Interviewer: The target is a MOSC domain-containing protein from unclassified Candidatus Eisenbacteria.

Target sequence: MTPTVVALHLSSASRAPLRRVEQADALLDRGLEGDRHAKPGSRRSVLLMEQEVLGDLGLAAGDVREQVTVRGLDLGALAAGARLRVGGALLEVSEPCAPCARMDELRPGLRAAIAGRRGRFVRVVGAGRIAVGDGLVLQPPG

Starting antibody Fv, numbered sequentially along each chain: VH: QVQLQESGPGLVKPSQTLSLTCTVSAYSISDVGIWNWIRQHPGKGLEWIGYIFGNGITFYNPSLKSRVTISRDTSKNQFSLKLSSVTAADTAVYYCAREYLRSPFGSWGQGTTLTVSS VL: DIQMTQSPSSLSASVGDRVTITCRASQNVYGYLAWYQQKPGKVPKPLIYSASTLQSGVPSRFSGSGSGTDFTLTISSLQPEDVATYFCHQGYRGRHTFGAGTKLELK

Designer: All structures and binding effects here are computed, not measured.

Interviewer: Does the VH Y51W mutant show enhanced predicted affinity over the starting sequence?

Designer: No, greatly diminished. VH Tyr51 in CDR-H2 lies against the target's Arg107 and hydrogen-bonds to it. Tryptophan yields no reliable binding pose, perhaps because its larger ring does not fit.

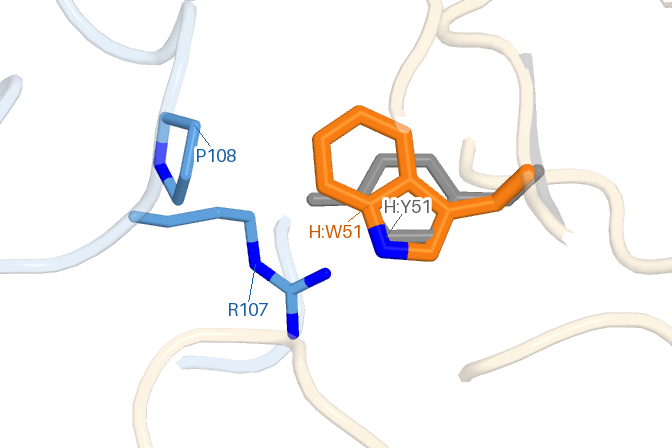
VH Y51W near Arg107 and Pro108, with the old side chain gray, the new one orange and target residues blue. The close-ups each come from a single predicted structure, whose polar contacts are dashed; only those that persist from model to model count as bonds in the text.

Interviewer: Does VH N55V push affinity up or down?

Designer: Neither, the predictions suggest. VH Asn55 hydrogen-bonds to the backbone of target Ala112. Valine instead rests on Ala113, while VH Ile57 gains contact with Ala112. Nonpolar packing seems to offset the lost bond, and the parent sequence stays.

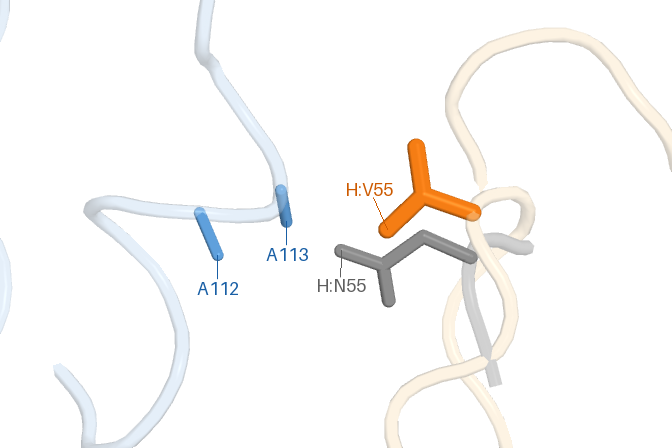
VH N55V beside target Ala112 and Ala113.

Interviewer: Rate VH F53V + VH L101N + VL H96W: helps, hurts, or neutral?

Designer: Hurts badly in the model, leaving the pose uncertain. VH Phe53 covers target Leu57, Arg107, Gly109 and Ala113, VH Leu101 sits on Gly55, and VL His96 grazes Arg107. Shrinking the phenylalanine could leave a gap, but the three effects cannot be separated.

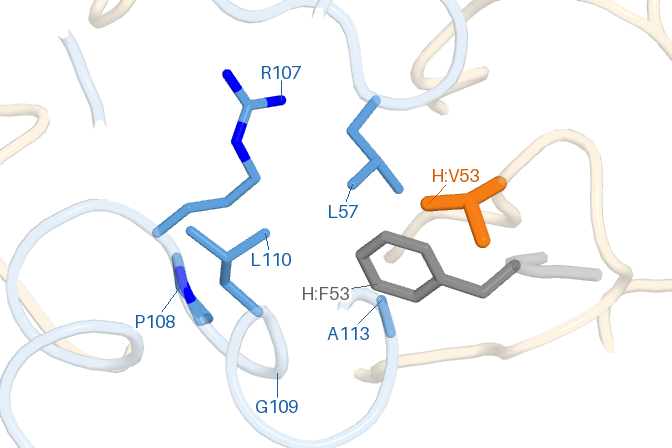
VH F53V with target Leu57, Arg107, Gly109 and Ala113.

Interviewer: Does binding get worse or better with VH L101Y?

Designer: Better, by prediction. This CDR-H3 position keeps its backbone hydrogen bond to target Gly55, and its packing moves from Gly55 to Gly58, Leu59 and Ala60. The broad ring probably suits that stretch of loop, even though VH Arg102 loses its Ala60 contact and its salt bridge to Asp63. This becomes the parent sequence.

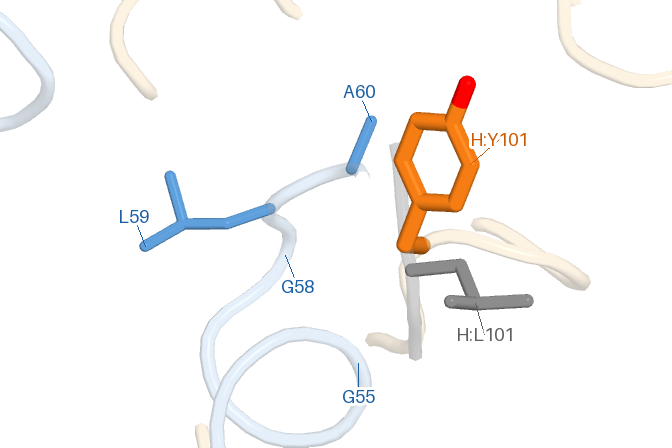
VH L101Y with target Gly55, Gly58, Leu59 and Ala60.

Interviewer: Is affinity enhanced by VH D31G?

Designer: No, it is predicted to fall sharply, with no dependable pose. VH Asp31 in CDR-H1 initially formed a salt bridge with target Arg117 but only brushes it in this parent sequence. So faint a contact does not explain the drop.

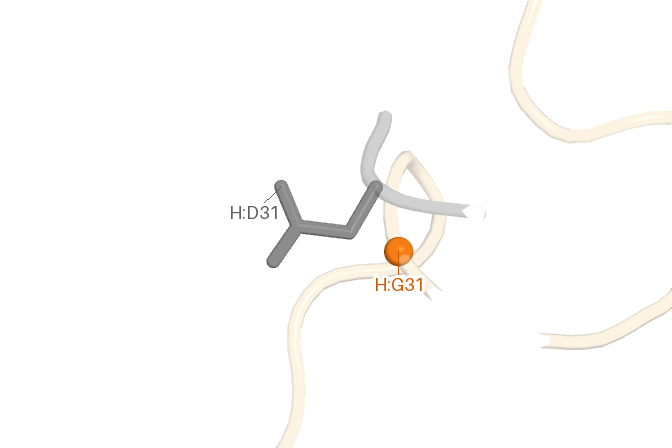
VH D31G overlaid on the parent pose, with no target residue close enough to draw.

Interviewer: Which way does VL G94K move affinity?

Designer: Far down, as modelled. VL Gly94 in CDR-L3 just reaches target Arg107, and the mutant has no convincing pose. Lysine may crowd the spot while bringing one positive charge toward another.

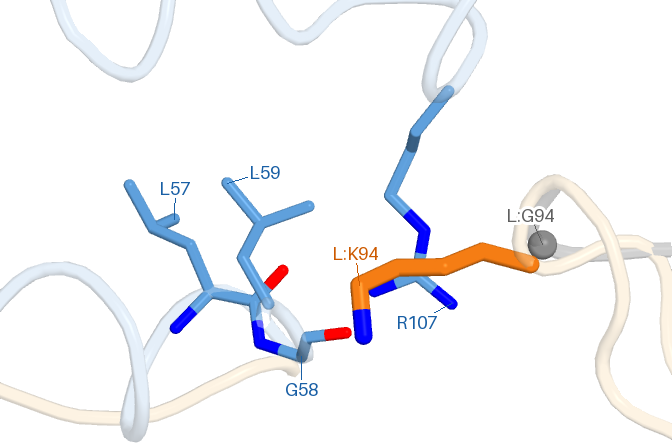
VL G94K overlaid on the parent pose, near target Leu57, Gly58, Leu59 and Arg107.

Interviewer: How do you rate VH Y51F + N55E + I57F?

Designer: It is predicted to hurt severely. In the parent sequence, VH Tyr51 leans on target Arg107, VH Asn55 bonds to Ala112's backbone and touches Ala113, and VH Ile57 contacts Ala112. The mutant finds no clear pose. Added charge and bulk beside those alanines could be responsible, though no mutation is isolated.

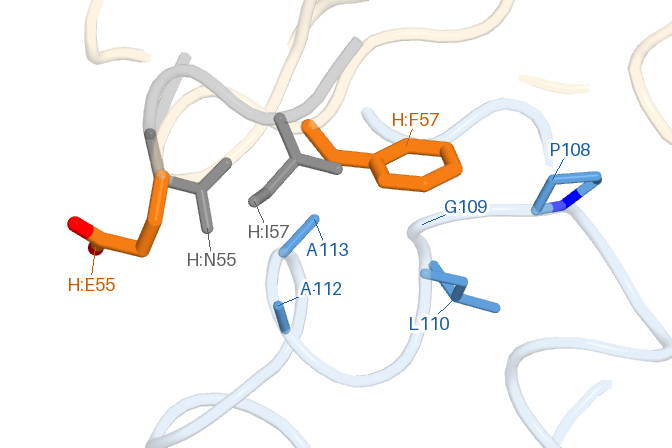
VH I57F and N55E overlaid on the parent pose, near target Pro108, Gly109, Ala112 and Ala113.

Interviewer: Is binding worse or better with VH F53L?

Designer: Much worse, the model says, and the pose becomes unreliable. Leucine is still hydrophobic, but it apparently cannot replace the flat ring spanning target Leu57, Arg107, Gly109 and Ala113.

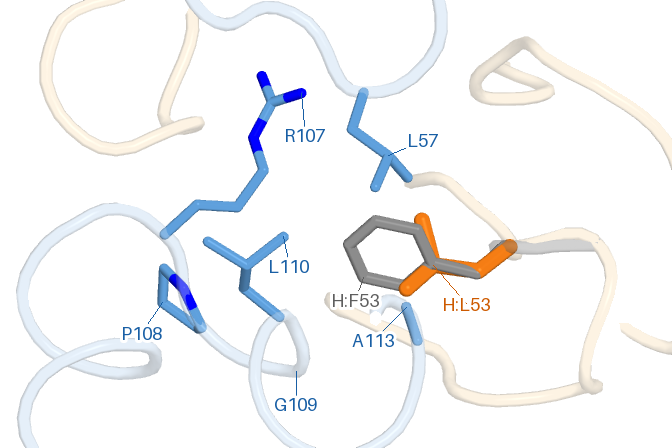
VH F53L overlaid on the parent pose, with target Leu57, Arg107, Gly109 and Ala113.

Interviewer: Does VH D31G + Y100R + P104V enhance affinity over the parent sequence?

Designer: Yes, greatly, by prediction, and it becomes the new parent sequence. VH Tyr100 only skimmed target Gly55 and Asp56, whereas arginine packs against Gly55 and forms a salt bridge with Asp56. VH Gly31 and Val104 make no lasting target contact.

Elsewhere, VH Phe59 reaches target Gly109, VH Tyr101 reaches Gln51, and VH Arg102 gains a backbone bond to Gly58. VH Phe53 leaves Arg107, and VH Asn55 and Tyr101 lose their bonds to the target backbone. The salt bridge is a plausible cause of the gain, but Y100R is not tested alone. D31G, damaging by itself, is tolerated in this company.

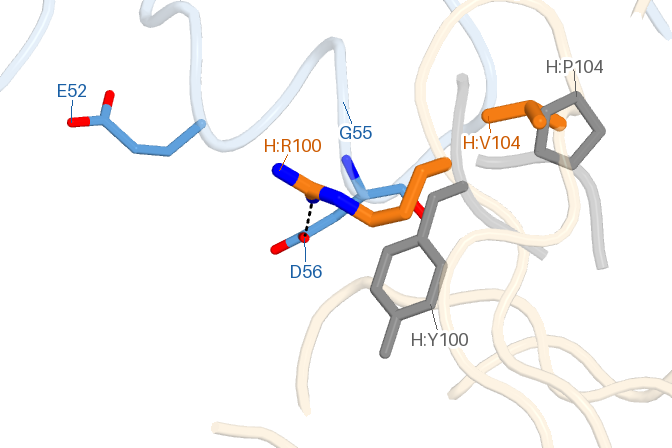
VH Y100R and P104V, with target Glu52, Gly55 and Asp56.

Interviewer: Up or down with VH V32K + G33T + S103N?

Designer: Steeply down in the prediction. VH Val32 nestles against target Asp56, Leu57 and Arg117, while lysine puts a like charge near Arg117, probably repelling it. VH Thr33 loses glycine's light touch on Asp56 and Leu57. VH Asn103 still bonds to Gly58 but lacks serine's hydrogen bond to Arg107. The pose shifts, and despite some new contacts, VH Ile34 and Phe53 both come off Leu57.

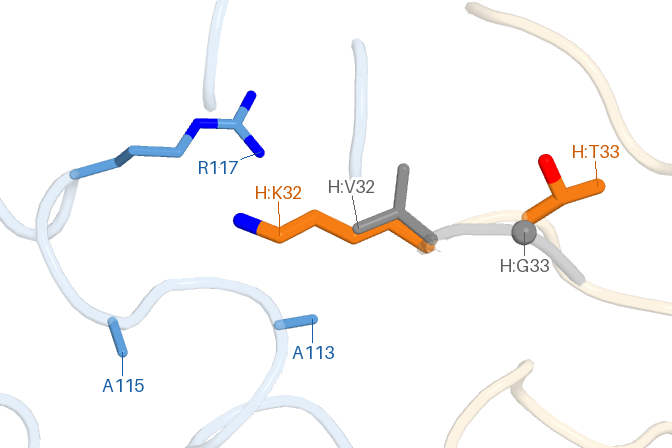
VH V32K and G33T near target Ala113, Ala115 and Arg117, with the old binder overlaid on the new pose.

Interviewer: Does VH G33Y + F53Y + Y101Q help, hurt, or do neither?

Designer: It hurts the computed affinity considerably. VH Tyr33 makes no stable contact. VH Tyr53 gains hydrogen bonds to target Arg107 and the Pro108 backbone but leaves Leu57. VH Gln101 trades packing on Gln51 and Gly55 for a hydrogen bond to Asp56, which loses its contacts with VH Tyr27 and Val32. The new polar bonds seem not to repay what is lost.

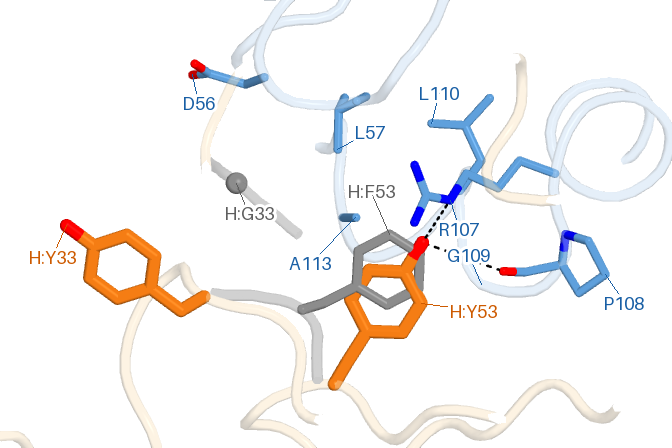
VH F53Y and G33Y with target Asp56, Leu57, Arg107 and Pro108.

Interviewer: Does VH G33S + I34S + Y51M make binding worse or better?

Designer: Far worse, most likely, as no trustworthy pose is predicted. VH Gly33 lies near target Asp56 and Leu57, VH Ile34 packs against Leu57, and VH Tyr51 holds Arg107. Removing both a hydrophobic contact and an aromatic ring may be too much, though the blame cannot be divided.

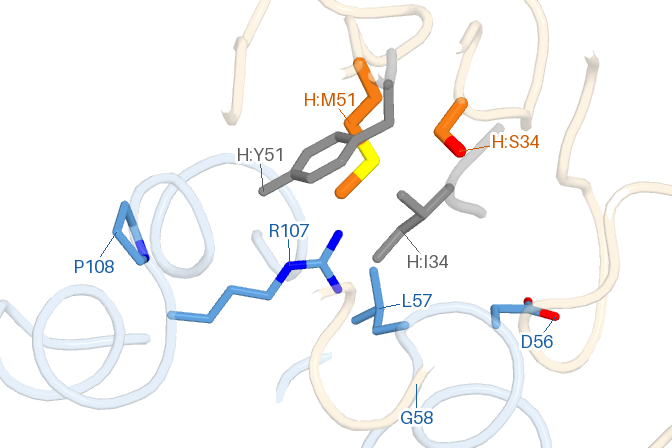
VH I34S and Y51M with target Asp56, Leu57 and Arg107.

Interviewer: Does VH Y27F + Y51F + S103A show enhanced affinity?

Designer: No, predicted affinity is comparable, so the parent sequence stays. Three hydroxyls go, along with hydrogen bonds from VH Tyr27 to target Asp56 and from VH Tyr51 and Ser103 to Arg107. VH Phe51 still lies against Arg107, and VH Ala103 keeps the backbone bond to Gly58. Those hydroxyls look dispensable, which casts suspicion on Y51F's earlier partners, N55E and I57F, although the parent sequence differed then.

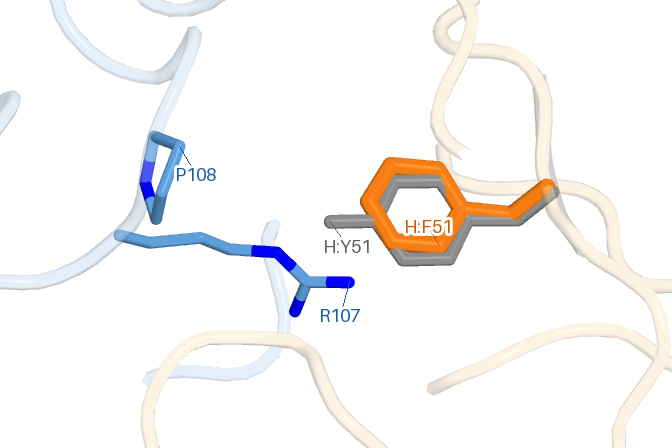
VH Y51F beside target Arg107 and Pro108.

Interviewer: Does VH Y101F push affinity up or down?

Designer: Down, according to the model. VH Tyr101 packs against target Gln51 and Gly55, while phenylalanine hardly reaches Gly55 and Asp56. The pose shifts, creating some contacts but pulling VH Val32 off Asp56 and Leu57. The hydroxyl seems to matter here, though no hydrogen bond of its own explains why.

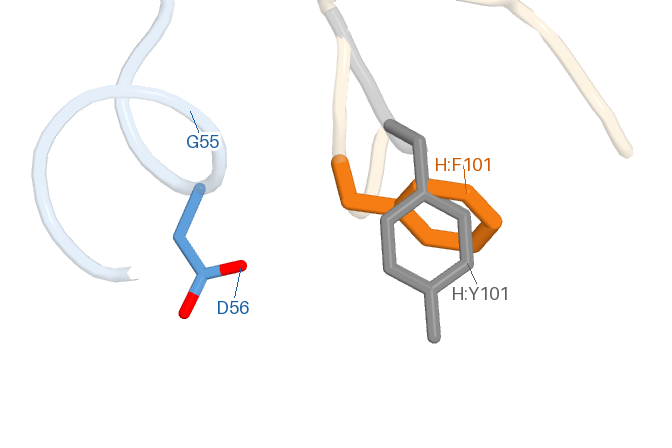
VH Y101F near target Gly55 and Asp56, with the old binder overlaid on the new pose.

Interviewer: What is your rating for VH E99D?

Designer: It hurts heavily in the prediction, and no firm pose emerges. VH Glu99 in CDR-H3 forms a salt bridge with target Arg107. Aspartate keeps the charge but is one carbon shorter, so reach is probably what it lacks.

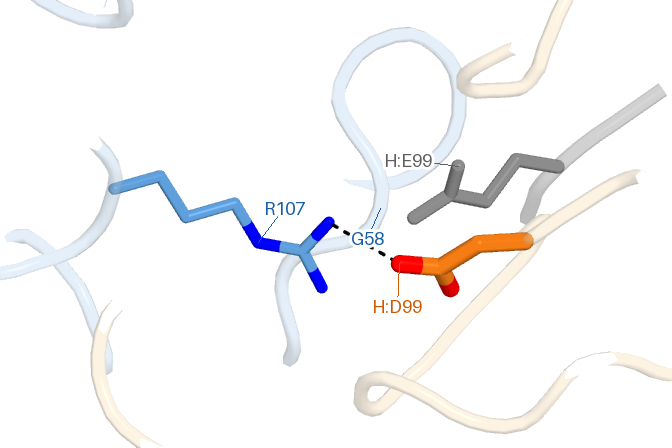
VH E99D with target Gly58 and Arg107.

Interviewer: Worse or better with VH F53L + VH F59Y + VL Y32G?

Designer: Much worse, as computed, with the pose unresolved. VH Phe53 covers target Leu57, Gly109 and Ala113, VH Phe59 rests on Pro108 and Gly109, and VL Tyr32 hydrogen-bonds to Asp63. F53L alone was damaging in an earlier parent sequence, so it may suffice here.

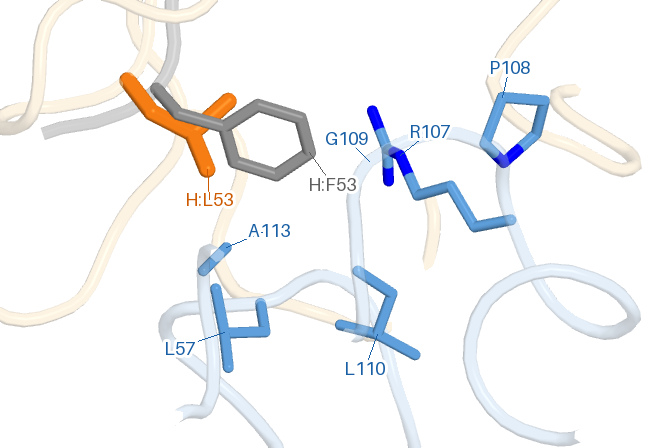
VH F53L overlaid on the parent pose, with target Leu57, Pro108, Gly109 and Ala113.

Interviewer: Which design comes out best overall?

Designer: The one carrying VH D31G + Y100R + L101Y + P104V, with a confidently modelled interface and far better predicted binding than the start.

Final sequence: VH: QVQLQESGPGLVKPSQTLSLTCTVSAYSISGVGIWNWIRQHPGKGLEWIGYIFGNGITFYNPSLKSRVTISRDTSKNQFSLKLSSVTAADTAVYYCARERYRSVFGSWGQGTTLTVSS VL: DIQMTQSPSSLSASVGDRVTITCRASQNVYGYLAWYQQKPGKVPKPLIYSASTLQSGVPSRFSGSGSGTDFTLTISSLQPEDVATYFCHQGYRGRHTFGAGTKLELK

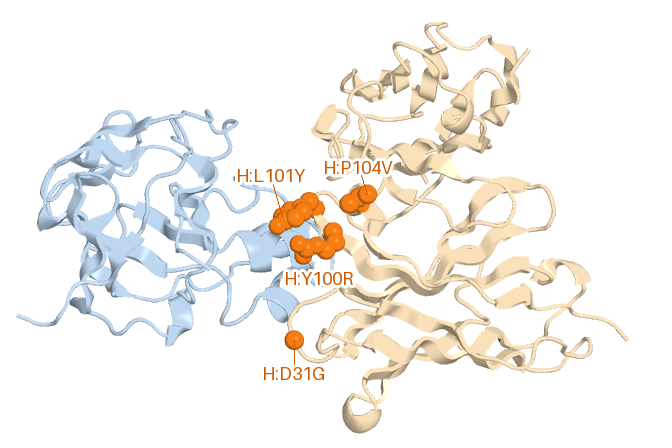
The final complex, with the target pale blue, the binder pale orange and the changed side chains as orange spheres.

Interviewer: What does this target want from a binder?

Designer: The predictions favor complementary charges with enough reach: VH Arg98 and Arg100 at target Asp56, VH Glu99 at Arg107, and VH Arg102 at Asp63. They favor hydrophobic cover for target Leu57 from VH Val32, Ile34 and Phe53, and rings at VH 51 and 59 along the Arg107 to Gly109 loop. Tyrosine is preferred at VH 101, beside a CDR-H3 backbone that bonds to target Gly58 and Leu59.

The hydroxyls at VH 27, 51 and 103 appear optional. The predictions argue against tryptophan at VH 51, smaller side chains at VH 53 or 99, and lysine facing the target's arginines at VL 94 and probably VH 32.